Engineer: The target is a carrier domain-containing protein from Spirochaetota: MNPSEKDIEQFIIIRDIISKVTKINKDEIMINSRLYEELKVDPFYSAEIKLLIEEAFHVAINDIEVMNVANIRDIIEIVNEYLQSPDSDFD

The starting antibody Fv, numbered sequentially along each chain, is: VH: QVQLVQSGAEVKKPGASVKVSCRASGYTFTDFYISWVRQAPGQGLEWMGWILPKDRIIDYSQKLQGRVTMTTDTSTNTVYMELRTLQSDDTAVYYCARDPPESVPPNNDNYTNVWGQGTTVTVSS VL: DVVMTQSPLSLPVTLGQPASISCRSSQSRRRSDGNTDRNWFQQGPGQSPRRLIYKLSNRASGVPDRFSGSGSGTDFTLKISRVEAEDVGVYYCMQVHNFLFTFGGGTKVEIK

A model of the two together, with the target as the first chain:
């Protein structure tokens, strides 16, 4: 029983982006860590993190969907919904 | 041969903690996930969490978040699961389990789903 | 908060006859496409569980070809083409989605 290797790779990318932007130690960032309440990712940093995630995964994330993100698990769900488009499935 | 050997049965009082060990052998310890699953008497399987030792990536079930800690000791190829603030409904058989990563071919000798023998934890007043 | 619902809860079967167990995930159909790993486990009396099926339809190593898995959307099924005495036990569906592992409640298979 294990998470997919794709999910793990996505988590590592997102975790490392958050760590780089916020200077939080990557070992303190877990899949279910609350971005605002626990990691203190303020709204100023969230715009940069979003852009870096969009660049890393080649997606364009709707600002409304970002409003409901609480943790990295939510980010991965959104990224994978965008990656399921016909253009990303087979390229 | 791939093996997961767990520590022996434990009897605990409510409010105590238990730490169960799962010693791995026969494969590259850091490359494989270890999950913990428990089964209360007469009940189904309940996932508790998993750990990937290589990257120290951990996730816990929401129900157990705050009460469970999983750690590794790579010098002894051992995963530990600690459950704190025990209550009677934590009485269960606790299993560790290893699965191969997706990159291991199905016909590889390392491509096996391996479970520990289980550790019975009884919480009684 | 995904719930996995198995049907039936108890399945008495005659040796040599087919058996079928179904599972439904409460996860939205939108989230069920492409990124959900669907599994079946078997647990014999007094034994540790073992994986039978992964990624919906792939048999795990050492699993006889009388076991097969299929499904679409939020529904998936385990079939045993000819039940043998060694097949008694409890069968669990399970899904892995976005790091979360969710087991069904189990189906007890007995020889009648």
């Amino acid at each position: 029983m294990n998470p997919s290797e794709k999910d793990i790779e996505q988590f590592i990318i997102i975790r490392d982006i958050i760590s780089k932007v916020t200077k939080i130690n990557k070992d303190e960032i877990m899949i279910n860590s609350r971005l605002y309440e626990e990691l203190k990712v303020d709204p100023f940093y969230s715009a940069e993190i979003k852009l870096l995630i969009e660049e890393a995964f080649h997606v364009a994330i709707n600002d409304i969907e970002v409003m409901n993100v609480a943790n990295i698990r939510d980010i991965i769900e959104i990224v994978n919904e965008y990656l399921q488009s016909p253009d990303s499935d087979f390229d | 041969q791939v093996q997961l050997v767990q520590s022996g049965a434990e009897v605990k009082k409510p409010g105590a903690s238990v730490k169960v060990s799962c010693r791995a052998s026969g494969y590259t310890f850091t490359d494989f996930y270890i999950s913990w699953v428990r089964q209360a008497p007469g009940q189904g399987l309940e996932w508790m969490g998993w750990i990937l030792p290589k990257d120290r990536i951990i996730d816990y079930s929401q129900k157990l978040q705050g009460r469970v800690t999983m750690t590794t000791d790579t010098s002894t190829n051992t995963v530990y699961m600690e459950l704190r603030t025990l209550q009677s409904d934590d009485t269960a058989v606790y299993y560790c389990a290893r699965d191969p990563p997706e990159s291991v071919p199905p016909n590889n000798d390392n491509y096996t789903n391996v479970w520990g023998q289980g550790t019975t934890v009884t919480v009684s007043s | 908060d995904v719930v996995m619902t198995q049907s039936p809860l108890s399945l008495p079967v005659t040796l040599g006859q087919p058996a079928s167990i179904s599972c439904r995930s409460s996860q939205s159909r939108r989230r069920s496409d492409g990124n959900t790993d669907r599994n079946w486990f078997q647990q014999g009396p007094g034994q540790s569980p073992r994986r039978l099926i992964y990624k919906l339809s792939n048999r795990a190593s050492g699993v006889p070809d009388r076991f097969s898995g299929s499904g679409s959307g939020t529904d998936f099924t385990l079939k045993i083409s000819r039940v043998e005495a060694e097949d008694v036990g409890v069968y669990y569906c399970m899904q892995v989605h976005n790091f979360l592992f969710t087991f069904g409640g189990g189906t007890k298979v007995e020889i009648k």

Analyst: All structures and binding effects here are computed predictions, not measurements.

Engineer: What happens with heavy I57F + light D33Y + light N35Y?

Analyst: Predicted binding is greatly reduced. Heavy Ile57 lies against target Ile8, Phe11 and Ile12, and phenylalanine loses Ile12. Light Tyr33 gains packing on target Glu81 and Gln84, while light Tyr35 trades a hydrogen bond to target Lys6 for contact with Pro3 and Ser4. Heavy Trp50 also leaves target Ile8 and Ile31, so disrupted hydrophobic packing may contribute.

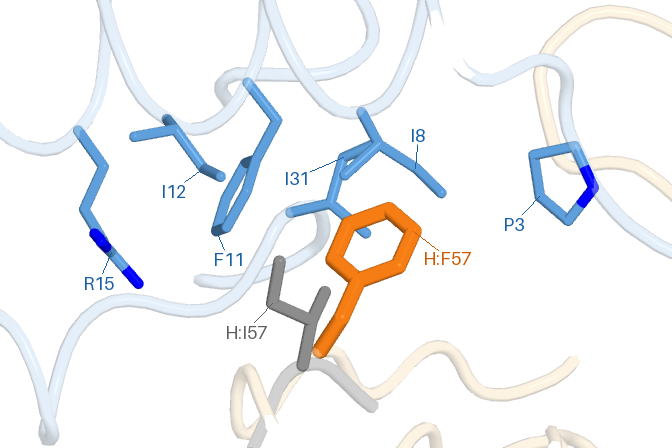
Heavy I57F near target Ile8, Phe11 and Ile12, with the old side chain gray, the new one orange and target residues blue. Dashes in these pictures mark polar contacts in a single prediction; the discussion ignores those that don't recur across predictions.

Engineer: And light N98Q + light F99M?

Analyst: This mutant underperforms the starting design in silico. The longer light Gln98 loses asparagine's hydrogen bond to target Glu77. Light Phe99 spans target Ile8, Ile31 and Ile76, whereas methionine picks up Phe11 but lets go of Ile76. Either substitution could be responsible.

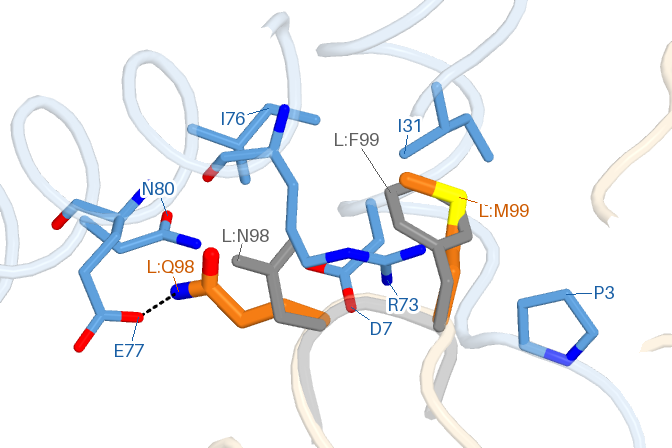
Light F99M and N98Q with target Ile31, Arg73, Ile76 and Glu77.

Engineer: How does heavy S35E + heavy S103L + light F101Y fare?

Analyst: Predicted binding is essentially unchanged. Heavy Glu35 loses serine's hydrogen bond to the target Met1 backbone, and heavy Leu103 replaces hydrogen bonding to target Glu5 with packing. Light Tyr101 gives up target Met1 and Pro3 but bonds to the Asn2 backbone, so gains may offset losses.

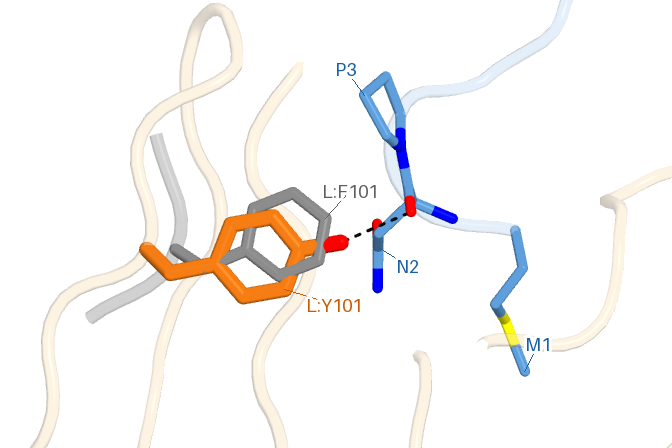
Light F101Y beside target Met1, Asn2 and Pro3.

Engineer: What about heavy D99L + heavy P101E + light L100P?

Analyst: It is expected to be a much weaker binder, and no reliable complex emerges. In the incumbent, still the starting design, heavy Asp99 bonds to the target Met1 backbone, heavy Pro101 grazes target Asn2 and Glu5, and light Leu100 rests on target Arg73. Removing one proline and adding another might reshape both CDR3 loops.

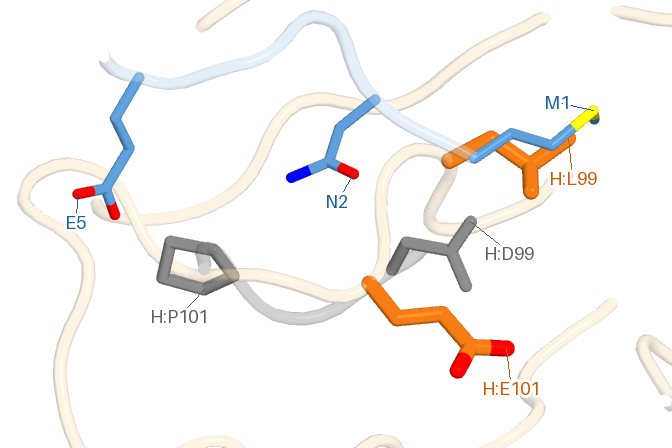
Heavy D99L and P101E, overlaid on the earlier design's pose, with target Met1, Asn2 and Glu5.

Engineer: What comes of heavy S35D + heavy D59G?

Analyst: Predicted binding is reduced. Glycine has no side chain to maintain heavy Asp59's salt bridge with target Arg73 or its contact with Ile31. Heavy Asp35 loses the bond to the target Met1 backbone. The S35E mutant tolerates that loss, which points tentatively to heavy D59G.

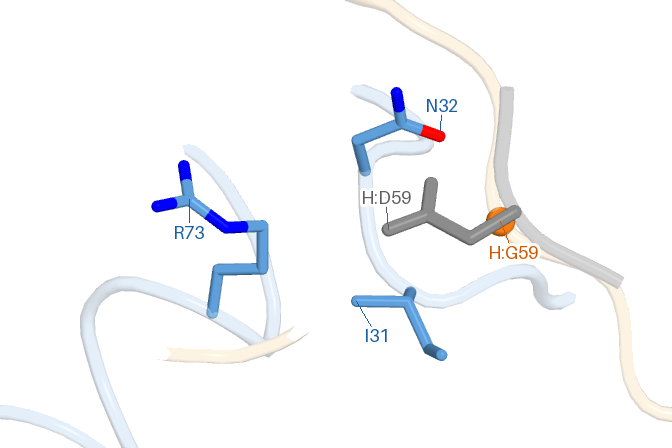
Heavy D59G with target Ile31, Asn32 and Arg73.

Engineer: And heavy Y33Q + heavy D99Y + light R31Y?

Analyst: It performs about like the incumbent in silico. Heavy Gln33 keeps target Asn2 but loses Pro3 and Ile8, and heavy Tyr99 touches target Met1 without the hydrogen bond. Light Tyr31 exchanges salt bridges to target Glu77 and Glu81 for packing and a hydrogen bond to Glu81. New CDR-H2 contacts with target Ile8, Ile12 and Arg15 may compensate.

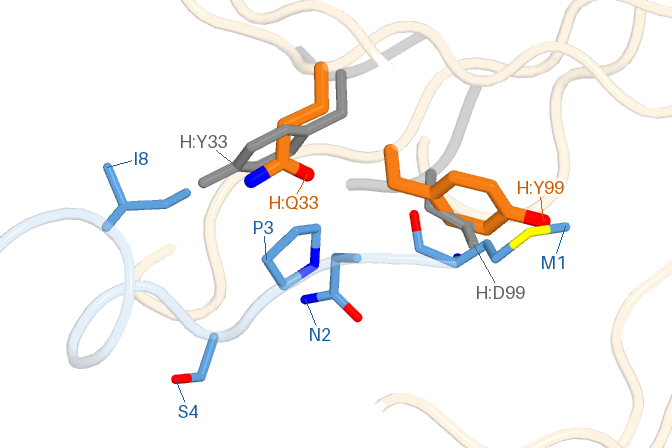
Heavy Y33Q and D99Y near target Met1, Asn2, Pro3 and Ile8.

Engineer: What does heavy L52H + light F99K + light F101I do?

Analyst: It underperforms by a wide margin in silico, with no dependable pose. Heavy Leu52 has no stable target contact to lose. Light Lys99 would bring a charge among the target's isoleucines, and light Ile101 removes the ring lying against target Met1, Asn2 and Pro3. Both are plausible causes.

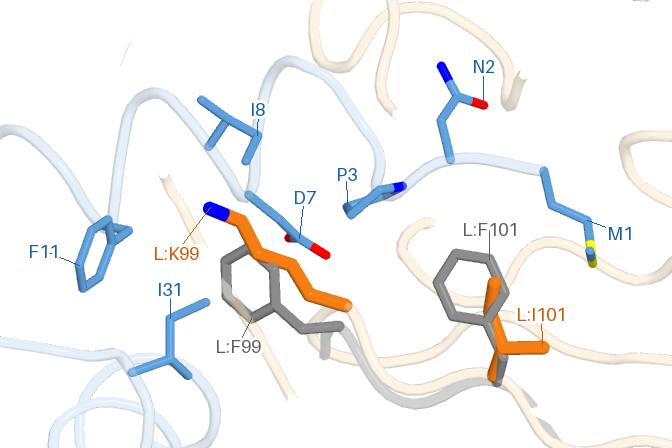
Light F99K and F101I, overlaid on the earlier design's pose, with target Met1, Pro3, Ile8 and Ile31.

Engineer: How about heavy E102V + heavy S103G + light F99Y?

Analyst: Predicted binding is sharply reduced, and the binding geometry is uncertain. Heavy Glu102 and Ser103 both hydrogen-bond to target Glu5 in the incumbent. Losing their polar side chains could matter, as could adding a hydroxyl to light Phe99's largely hydrophobic site.

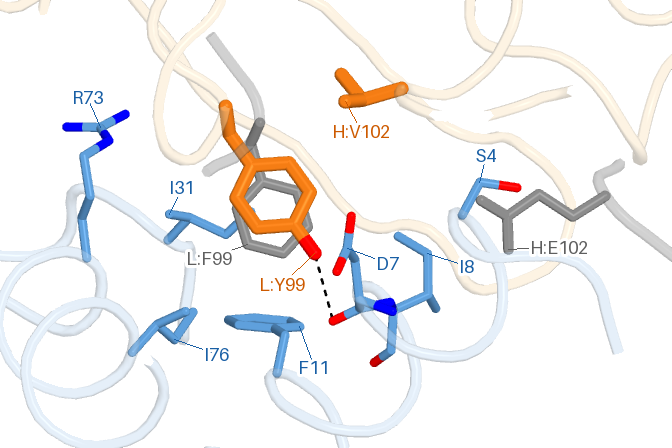
Light F99Y and heavy E102V with target Ser4, Asp7, Ile8 and Ile76.

Engineer: And heavy S103R + light L100G?

Analyst: A much weaker binder is expected, again without a trustworthy pose. Arginine might seem suited to target Glu5, the partner of heavy Ser103, but no modelled contact supports that. Glycine removes light Leu100's packing against target Arg73 and may loosen the loop.

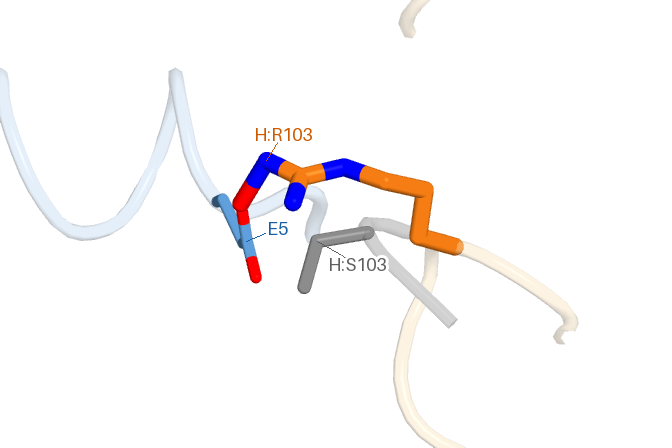
Heavy S103R beside target Glu5.

Engineer: What is the result of heavy Y33F + heavy S103Y + light M94Y?

Analyst: Predicted binding stays about the same, so the starting design remains the incumbent. Heavy Phe33 keeps tyrosine's contacts, suggesting the hydroxyl is dispensable. Heavy Tyr103 leaves target Glu5, while light Tyr94 adds a hydrogen bond to the target Met1 backbone. Heavy Asp59's salt bridge also disappears, so its loss can apparently be offset.

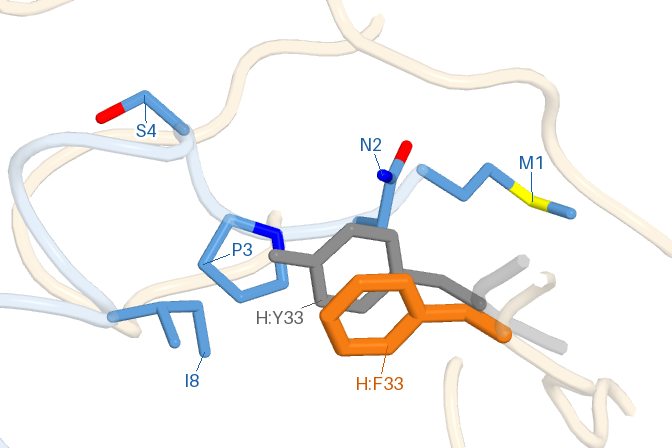
Heavy Y33F with target Asn2, Pro3 and Ile8.

Engineer: What about heavy D59E + heavy E102D + light N35R?

Analyst: Predicted binding is improved, and this mutant becomes the incumbent. Light Arg35 replaces a hydrogen bond to target Lys6 with salt bridges to Asp7 and Glu77. The shorter heavy Asp102 stays against target Ser4 and Glu5 without the close approach of like charges. Heavy Glu59 retains the bridge to target Arg73 and reaches Asn32. Better charge matching is a likely reason, though no substitution is isolated.

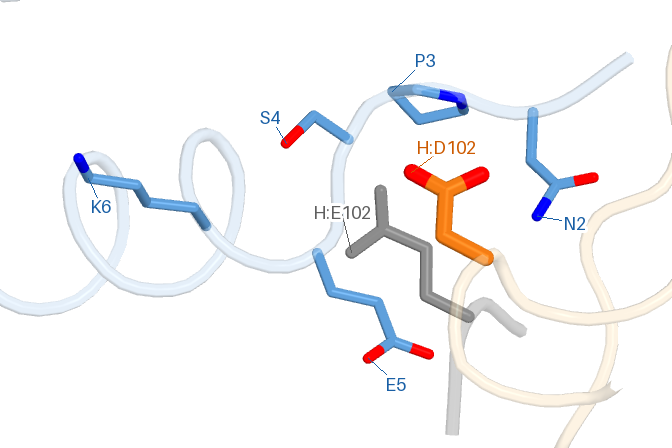
Heavy E102D near target Ser4, Glu5 and Lys6.

Engineer: From there, what does heavy E59D + light R31H + light L100Q do?

Analyst: It outperforms the incumbent in silico and replaces it. Heavy position 59 returns to aspartate, still paired with target Arg73, so glutamate seems unnecessary. Light His31 makes hydrogen bonds to target Glu77 and Glu81 where arginine makes salt bridges. Light Gln100 lies against target Arg73 as leucine does. These contacts do not clearly explain the gain.

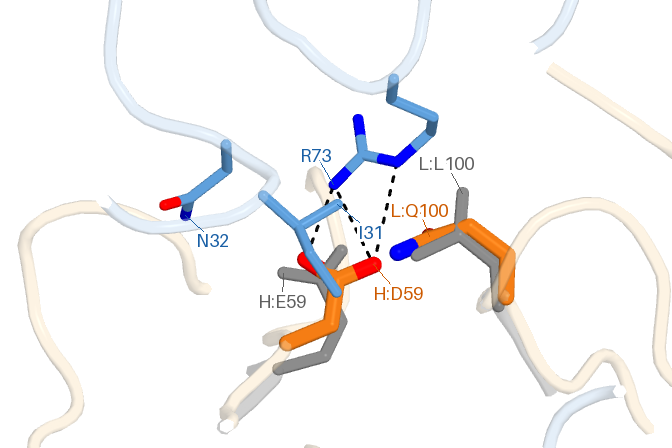
Heavy E59D and light L100Q with target Ile31, Asn32 and Arg73.

Engineer: And light V96F + light F99Y + light F101I?

Analyst: This is expected to be a weaker binder. Light Phe96 gains packing on target Asn2 and Pro3, but light Ile101 loses Met1 and Pro3 and only brushes Asn2. Light Tyr99 bonds to the target Asp7 backbone while losing Ile8. The new contacts apparently cannot replace those of the original phenylalanines.

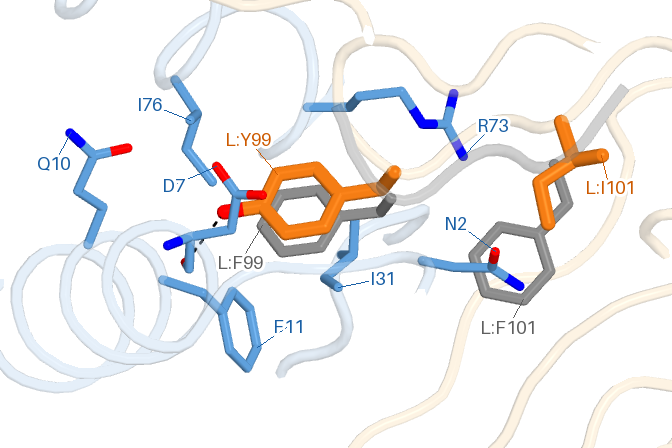
Light F99Y and F101I with target Asn2, Asp7, Ile31 and Ile76.

Engineer: How does heavy P53I + light G34A fare?

Analyst: A stronger binder is expected, and both substitutions carry forward. Neither position steadily touches the target, before or after. Nearby, heavy Ile57 gains target Ile31 and heavy Ile58 regains target Met30. Replacing proline and glycine changes backbone preferences, so the benefit may come indirectly through loop shape.

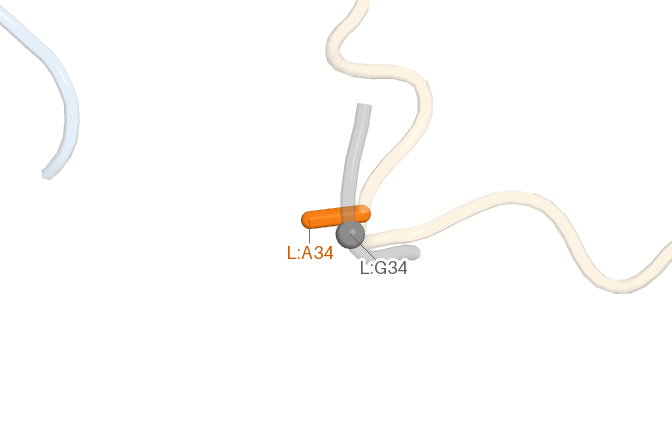
Light G34A, with no target residue close enough to be drawn.

Engineer: What happens with heavy I58F + heavy D99I + light R30K?

Analyst: Predicted binding is about unchanged, and the incumbent stays. Heavy Phe58 still meets target Met30, and heavy Ile99 contacts target Met1 and Asn2 without aspartate's hydrogen bond. Light Lys30 loses the salt bridge to target Glu81. Renewed bonding between heavy Ser103 and target Glu5 may balance this.

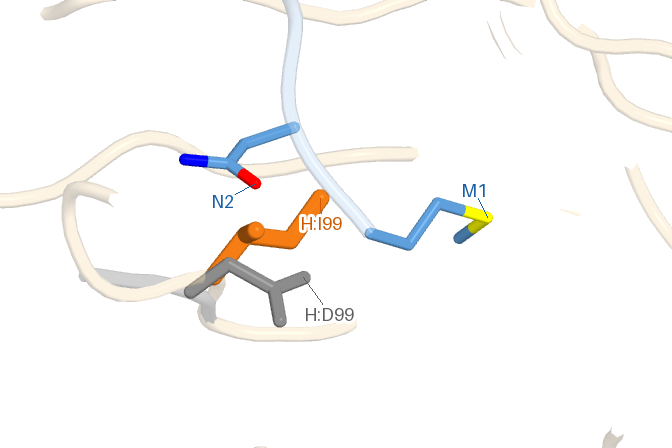
Heavy D99I beside target Met1 and Asn2.

Engineer: And heavy Y33M + light R35S + light F99L?

Analyst: The mutant underperforms severely in silico. Light Ser35, short and neutral, loses the salt bridges to target Asp7 and Glu77. Light Leu99 misses target Ile8 and Ile76, and heavy Met33 loses target Asn2. Lost charge pairing and lost packing probably both contribute.

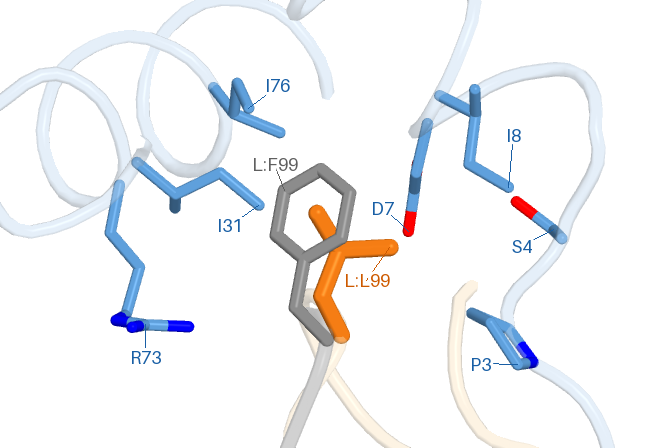
Light F99L with target Asp7, Ile8, Ile31 and Ile76.

Engineer: What about heavy R56P + heavy A97I + light F99D?

Analyst: Predicted binding is greatly reduced. Heavy Pro56 removes a salt bridge to target Asp27. Light Asp99 abandons target Ile8, Ile31 and Ile76 and puts a negative charge beside Asp7. Heavy Ile97 gains packing on target Met1, apparently too little to compensate.

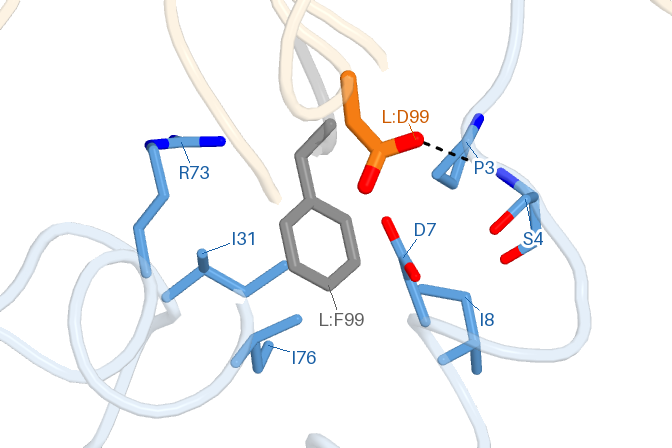
Light F99D near target Ser4, Asp7, Ile8 and Ile31.

Engineer: Which design is best overall?

Analyst: The one carrying heavy P53I + heavy E102D + light R31H + light G34A + light N35R + light L100Q. Its interface is confidently modelled, and its predicted binding is greatly improved over the start. Its sequence is: VH: QVQLVQSGAEVKKPGASVKVSCRASGYTFTDFYISWVRQAPGQGLEWMGWILIKDRIIDYSQKLQGRVTMTTDTSTNTVYMELRTLQSDDTAVYYCARDPPDSVPPNNDNYTNVWGQGTTVTVSS VL: DVVMTQSPLSLPVTLGQPASISCRSSQSRRHSDARTDRNWFQQGPGQSPRRLIYKLSNRASGVPDRFSGSGSGTDFTLKISRVEAEDVGVYYCMQVHNFQFTFGGGTKVEIK

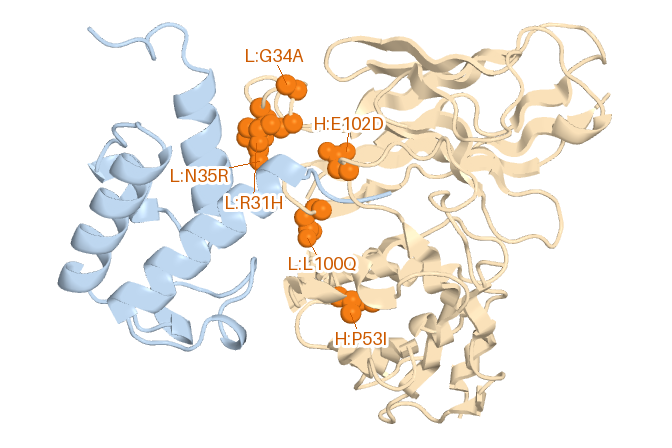
The whole final complex, with the target pale blue, the binder pale orange and side chains that differ from the start as orange spheres.

Engineer: What does this target want from a binder?

Analyst: The predictions favor hydrophobic packing bordered by matched charges, though each preference is inferred from combined substitutions. Phenylalanine suits light position 99, where it covers target Ile8, Ile31 and Ile76; every mutant replacing it underperforms. Heavy Trp50, Ile57 and Ile58 extend that packing across target Phe11, Ile12 and Met30. The target's N-terminal residues sit between the chains, where rings at light 101 and heavy 33 fit well.

Around these, the predictions favor light Arg35 facing target Asp7 and Glu77, with hydrogen bonds to Glu77 from light His31, His97 and Asn98. They also favor heavy Asp59 facing target Arg73, heavy Arg56 facing target Asp27, and the short heavy Asp102 beside target Glu5. Heavy Ile53 and light Ala34 may support the loops, while heavy positions 99 and 103 accept several side chains.

The changes to avoid, by these predictions, are a charge at light 99, isoleucine at light 101, glycine or proline at light 100, and stripping back the charged side chains at light 35 and heavy 59.